Student: A phenylalanine juts out from a helix of the target, a YbaB/EbfC family nucleoid-associated protein from Cumulibacter. How does this 72-residue minibinder sit against it?

Target: MSTDDDHRGPPDDVQLQSMRSFAESLRGQFETLVSEGPRLAREAREVSVTERSSDGLVKVTVDPRGAILALDLDPRIYRRPDARALGESILDTIRRASEAAQERVLDIFEPVVPRDQMRVQLQGSPEDVLEDVQDRLNRREGM

Starting binder: SIEAKIIVLMFNADPDDNGEVAKAILDAVKKYSKKGEVSDEELELLFKLVLDYAEDNEELKEEIRKTKKELL

Structure prediction before any mutation:
């Protein structure tokens, strides 16, 4: 389609990396993995997301995998106690934090792996991912 | 793809356990090389990456170098 210079636009890091990978080389993702992969993985492991409930009574911080690092509750929760509403607020806050953390990780890895492919890899547990890879490798190695 | 599997291995690793990352990537490299899905140029780059992860473990580095000699 384009002849030259398809990627001269300003920094939209996700869009620029996608276009470069598409336009320049069939092996560009591989070179990016080797040159930048360790740095990107370190950056992704350092992701931390904090979300708050709409009323400010609940604050949740998660790591890049969505594991809970902190849960803070404002003492005003005792002013009008409502265990069901509090529980629902906590779960909603956790969900939003986990989703935001995943989006940041996808953004970081985009230069190496397209978001859709990476989302699939991240949604499985590490144990499930390793088992699936091992099953596929065992089946093909039997050749 | 091998790229996605390797970056997930690096992402899931404890930053203080780079030796386990190196071992996991080495195992993946051996398996994908047997399938003929990795060129010699790509293998050279992957072995550099694996050795970087193993920098504090000379016994592991020897294993990596032996594997490289066998595959290349």
């Amino acid at each position: 389609m384009s002849t030259d210079d398809d990627h001269r636009g300003p920094p939209d890091d996700v869009q620029l990396q996608s276009m470069r990978s598409f336009a320049e080389s069939l092996r560009g993702q591989f070179e990016t993995l080797v040159s930048e992969g360790p740095r990107l993985a370190r950056e992704a492991r350092e992701v931390s997301v904090t979300e708050r409930s709409s009323d400010g009574l609940v604050k949740v911080t998660v790591d890049p995998r969505g594991a809970i690092l902190a849960l803070d509750l404002d003492p005003r929760i005792y002013r009008r106690p409502d265990a069901r509403a509090l529980g629902e607020s906590i779960l909603d806050t956790i969900r939003r934090a986990s989703e935001a953390a995943q989006e940041r990780v996808l953004d970081i890895f985009e230069p190496v792996v397209p978001r859709d492919q990476m989302r699939v890899q991240l949604q499985g547990s590490p144990e499930d991912v390793l088992e699936d890879v091992q099953d596929r490798l065992n089946r093909r190695e039997g050749m | 793809s091998i790229e996605a599997k390797i970056i997930v291995l690096m992402f899931n690793a404890d930053p203080d356990d780079n030796g386990e990352v190196a071992k996991a990537i080495l195992d993946a490299v051996k398996k994908y090389s047997k399938k003929g899905e990795v060129s010699d140029e790509e293998l050279e780059l992957l072995f550099k990456l694996v050795l970087d992860y193993a920098e504090d473990n000379e016994e592991l580095k020897e294993e990596i170098r032996k594997t490289k000699k066998e595959l290349l």

Tutor: That is target F30, and binder helices 1 and 3 both touch it. Helix 1 also runs past target L33, F109 and M118, while helix 3 reaches target P38. All the structures and outcomes here are computed predictions, not experimental measurements. Each variant is compared with the parent sequence, the best design so far.

Student: Is the binder replacement L45->F predicted to strengthen or weaken binding?

Tutor: Predicted to weaken it. On helix 3, leucine rests against target F30 and V34. Phenylalanine keeps F30 but trades V34 for target R27 and E31, the binder shifts, and its L49 leaves target P38. The ring may be too bulky for the original seating.

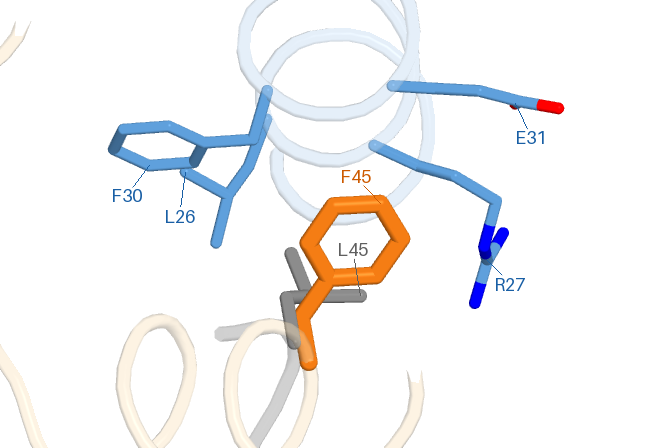
L45->F near target R27, F30 and E31, with the old side chain gray, the new one orange and target residues blue. Here and below, any dashes link polar atoms that lie close in one sampled model; the description keeps to bonds found in a majority of the models.

Student: Suppose I claim A4->M/E42->R and the parent sequence bind about equally. True or false?

Tutor: True, as modelled. Methionine on helix 1 adds target M118 to alanine's partners, V113 and Q121, while arginine on helix 3 still meets target F30. But the binder moves, losing contacts at its S1, I6 and V8, which may cancel any gain. Neither replacement is kept.

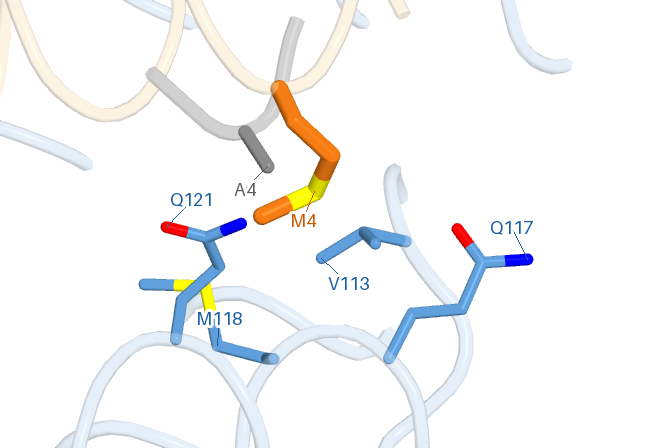
A4->M beside target V113, Q117, M118 and Q121.

Student: What's the likely effect of F11->Y/L46->F?

Tutor: A large predicted loss in binding. Binder F11, on helix 1, nestles among target A44, R45, P64, R65, V105, F109 and L122, while binder L46, on helix 3, touches target F30. The variant cannot be placed reliably. Burying a hydroxyl in that largely nonpolar pocket could be costly, but either replacement may be responsible.

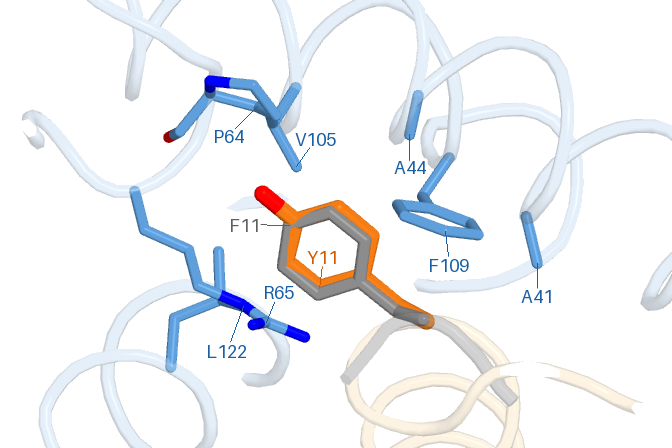
F11->Y among target A44, P64, R65, V105 and F109.

Student: Should L49->F strengthen or weaken binding?

Tutor: It is predicted to weaken it greatly. This helix 3 leucine lies against target P38, and with phenylalanine no dependable arrangement emerges. Both side chains are hydrophobic, so size or shape is the probable difficulty.

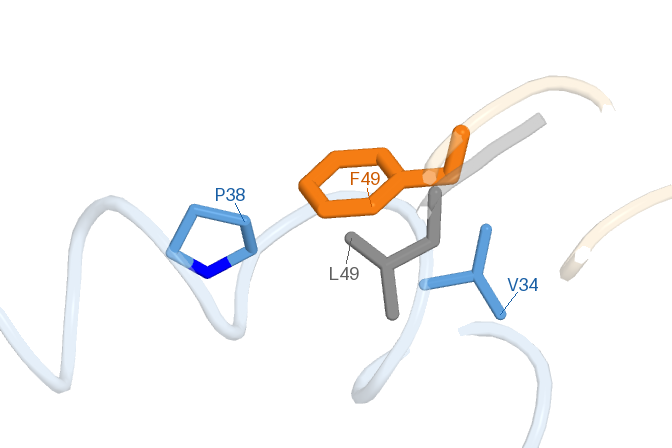
L49->F near target V34 and P38.

Student: True or false: F11->E/L49->I binds about as well as the parent sequence?

Tutor: False; predicted binding is far worse. The original residues fill the pocket by target F109 and cover target P38, whereas the variant's placement is uncertain. I suspect the charge entering the pocket, though this pair cannot separate that from isoleucine's different branching.

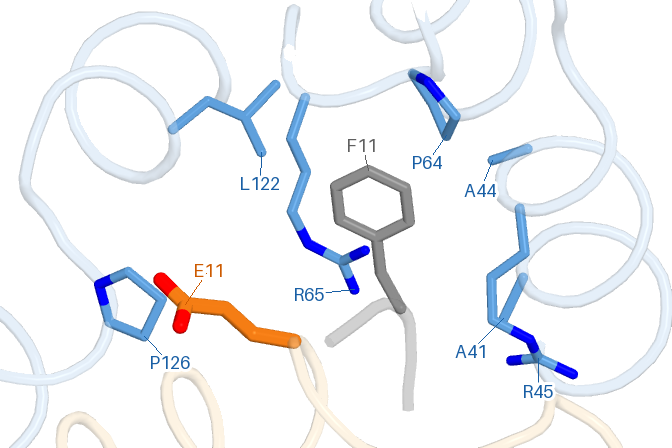
F11->E with target A44, R45, P64, R65 and L122.

Student: What is V8->L likely to do?

Tutor: A gain in binding is expected. Valine on helix 1 reaches only target M118, while leucine extends to Q121 and L122 as well. Binder I7 loses target M118 and binder F11 loses target L122, but the longer nonpolar side chain apparently more than compensates. This variant becomes the parent sequence.

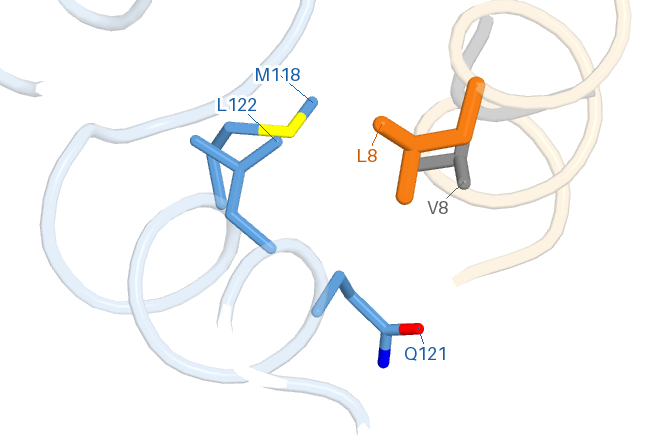
V8->L beside target M118, Q121 and L122.

Student: Is F11->E alone predicted to strengthen or weaken binding?

Tutor: To weaken it severely. The phenyl ring sits against target residues including A44, P64, V105 and F109, and glutamate leaves no trustworthy complex to inspect. Target R45 and R65 might look inviting for an acid, but their charges probably cannot repay losing the ring and stripping water from a carboxylate.

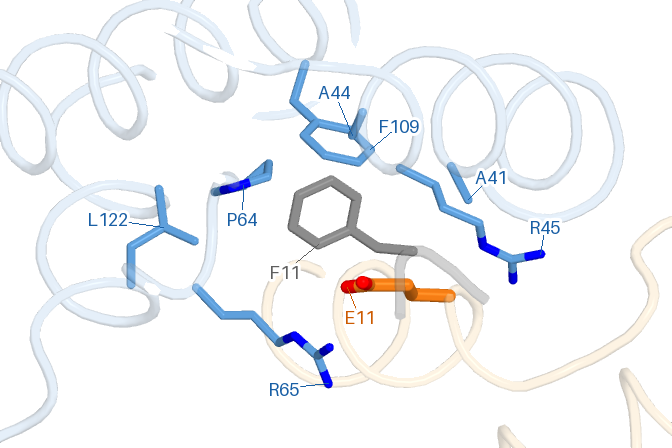
F11->E among target R45, P64, R65 and F109.

Student: My claim is that E42->K matches the parent sequence in binding. True?

Tutor: True, they are predicted to bind about equally. Either side chain leans on target F30, though binder L8 loses target L122 in the variant. The contact probably uses the side chain's carbon stem, making charge unimportant. Binder E42 stays.

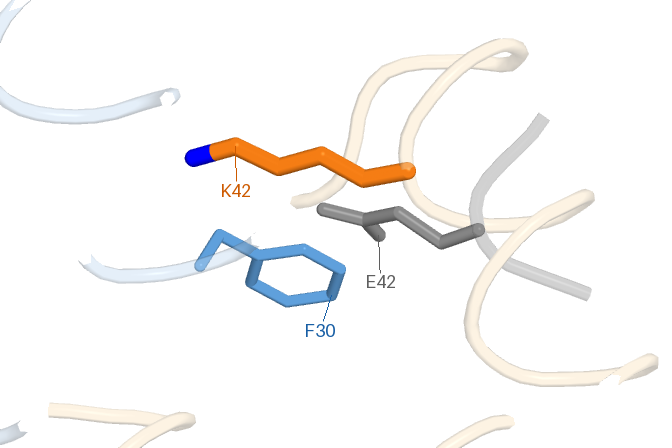
E42->K next to target F30.

Student: What effect should I expect from Y53->W?

Tutor: A loss in predicted binding. Both rings touch target P38 from helix 3, but tryptophan moves the binder. The backbone of binder A13 gains a hydrogen bond to target R45, and binder L49 picks up target L33 and V34, while binder M10 leaves target G37. Those contacts alone don't explain the decline.

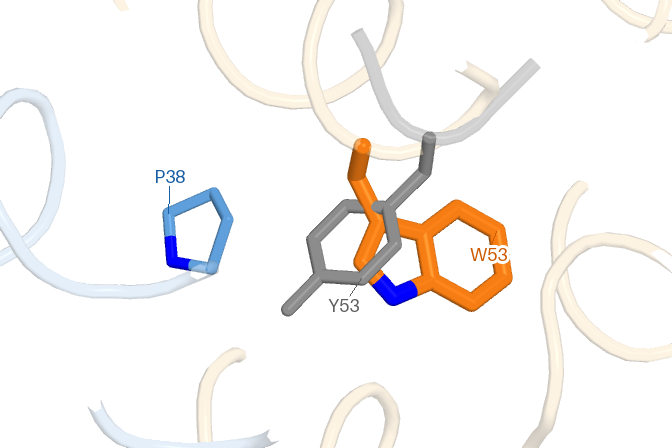
Y53->W beside target P38.

Student: Would A4->G/Y53->S strengthen or weaken binding?

Tutor: Weaken it, by the prediction. Glycine only grazes target V113 and Q121, where alanine sits snugly, and serine gives up tyrosine's hold on target P38. A salt bridge appears between binder E41 and target R27. Reduced packing at either site, or glycine loosening helix 1, could outweigh it.

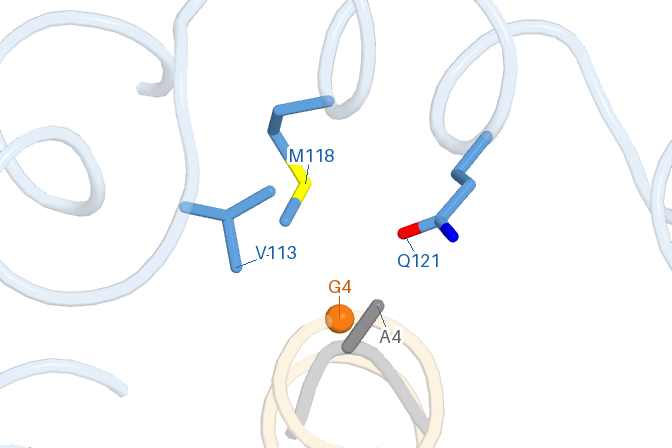
A4->G near target V113, M118 and Q121.

Student: K5->P and the parent sequence bind about equally: true or false?

Tutor: False; the variant is computed to bind far worse. Binder K5 has no lasting contact with the target, yet with proline the binder finds no convincing position. Proline lacks the backbone hydrogen that a helix needs for its hydrogen bonds, so it plausibly distorts helix 1.

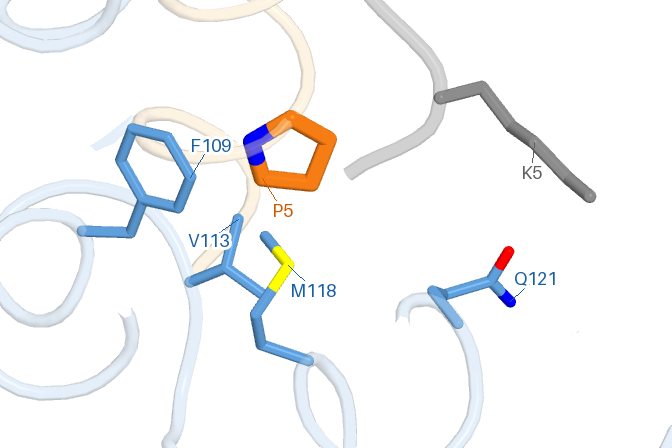
K5->P with target F109, V113, M118 and Q121.

Student: What's the likely effect of A13->E?

Tutor: No real change in predicted binding. In this binder loop, alanine and glutamate both merely brush target R45, and no salt bridge forms. Elsewhere, binder L45 slips off target V34. The parent sequence stands.

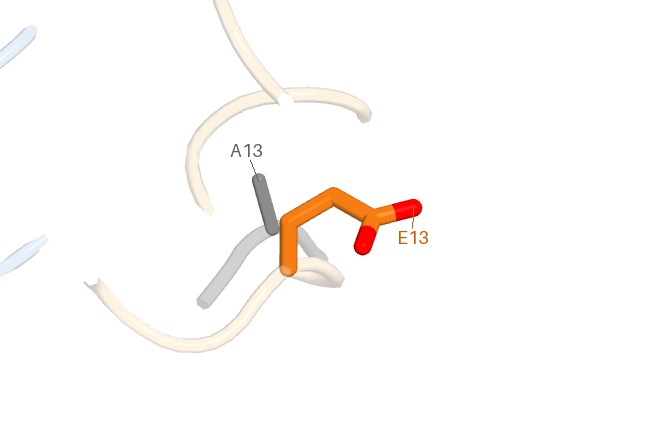
A13->E, with no target residue near enough to draw.

Student: Is E42->D expected to strengthen or weaken binding?

Tutor: Neither; predicted binding stays about the same. The shorter aspartate touches target F30 just as glutamate does, again suggesting a tolerant position. It isn't carried forward.

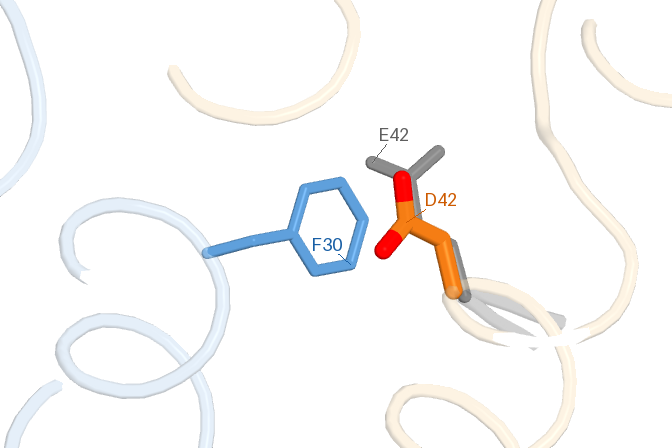
E42->D next to target F30.

Student: Suppose I say E3->L/D52->Y binds about like the parent sequence. True or false?

Tutor: False; it is predicted to bind better. On helix 1, leucine keeps glutamate's contacts with target F30 and L33 and adds Q29. On helix 3, tyrosine reaches target P38, where aspartate has no steady partner. Binder I2 gains target F30, binder I7 regains target M118, and binder L45 exchanges target V34 for E31. Both replacements swap an acid for a side chain better suited to nonpolar surface, which may explain the gain, but neither can be credited alone. Both enter the parent sequence.

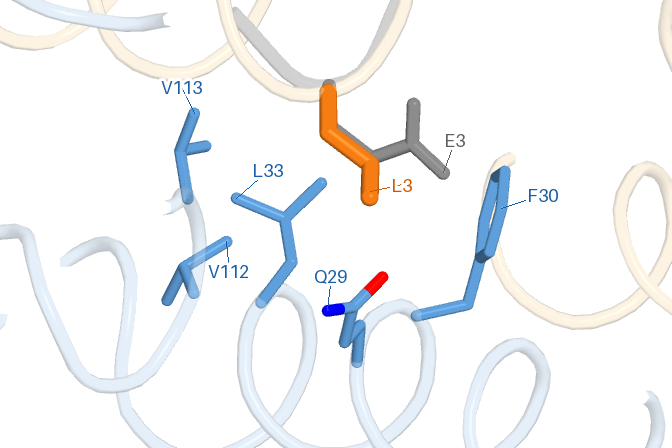
E3->L among target Q29, F30, L33, V112 and V113.

Student: What is L3->W likely to do?

Tutor: Expect a large drop in modelled binding. Leucine fits against target Q29, F30 and L33, while the tryptophan variant has no reliable bound structure. Its rigid double ring may overcrowd that space.

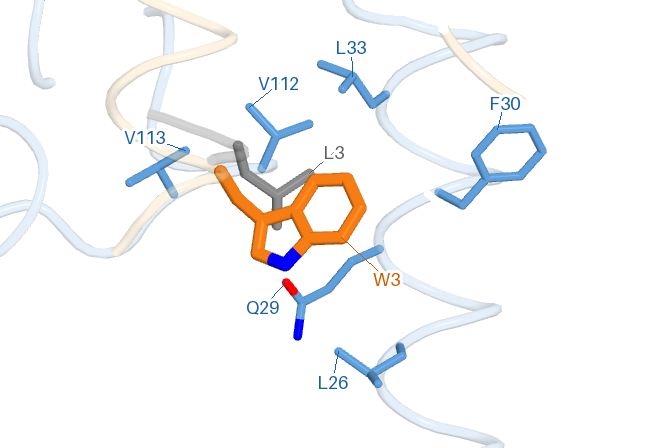
L3->W among target L26, Q29, F30 and L33.

Student: Is I7->M predicted to strengthen or weaken binding?

Tutor: Predicted to strengthen it. In the middle of helix 1, methionine retains isoleucine's contacts with target L33, F109, V112 and M118 and also reaches G37. Binder F11 recovers target L122, although binder L8 loses it and binder A4 loses target V113. A flexible, unbranched chain may fit better between the target's helices. The replacement is kept.

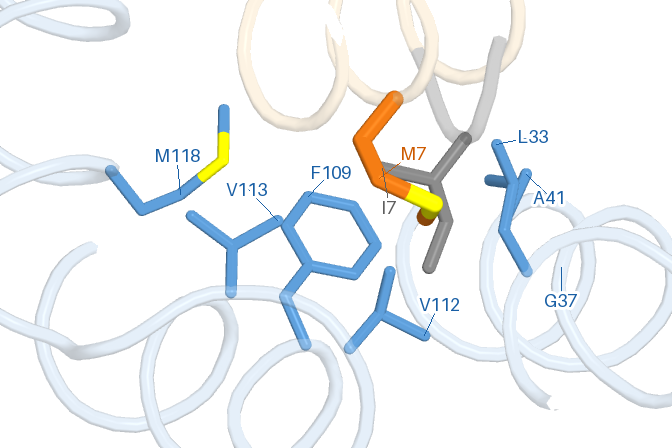
I7->M among target L33, G37, F109, V112 and M118.

Student: Which design comes out best overall?

Tutor: The one carrying E3->L/I7->M/V8->L/D52->Y. It is predicted to bind far better than the starting binder, and its interface is modelled with confidence.

Final binder: SILAKIMLLMFNADPDDNGEVAKAILDAVKKYSKKGEVSDEELELLFKLVLYYAEDNEELKEEIRKTKKELL

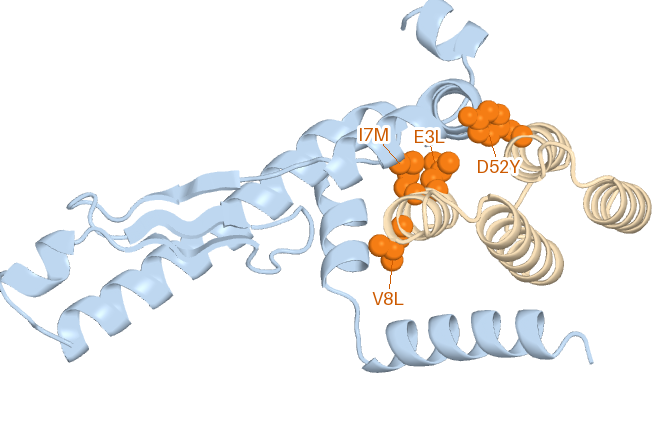
The final complex, with the target pale blue, the binder pale orange and side chains that differ from the start as orange spheres.

Student: So what does this target want from a binder?

Tutor: The predictions favor a closely fitted hydrophobic face on binder helix 1. That means phenylalanine at position 11 for the pocket by target V105 and F109, flexible methionine at 7 between target L33 and M118, and leucine at 8 against target Q121. Leucine at 3, by target F30, is favored together with tyrosine at 52, which joins binder L49 and Y53 around target P38. Hydrogen bonds border this packing: binder S1 to target Q117, the binder M10 backbone to target R45, and binder N12 and the F11 backbone to target R65.

Binder position 42 tolerates either charge, and 13 accepts glutamate. The predictions argue against an acid at 11, proline within helix 1, shrinking 4 and 53 together, and bulkier aromatic side chains at 3, 45, 49 or 53. Added hydrophobic surface appears to help only where its shape fits.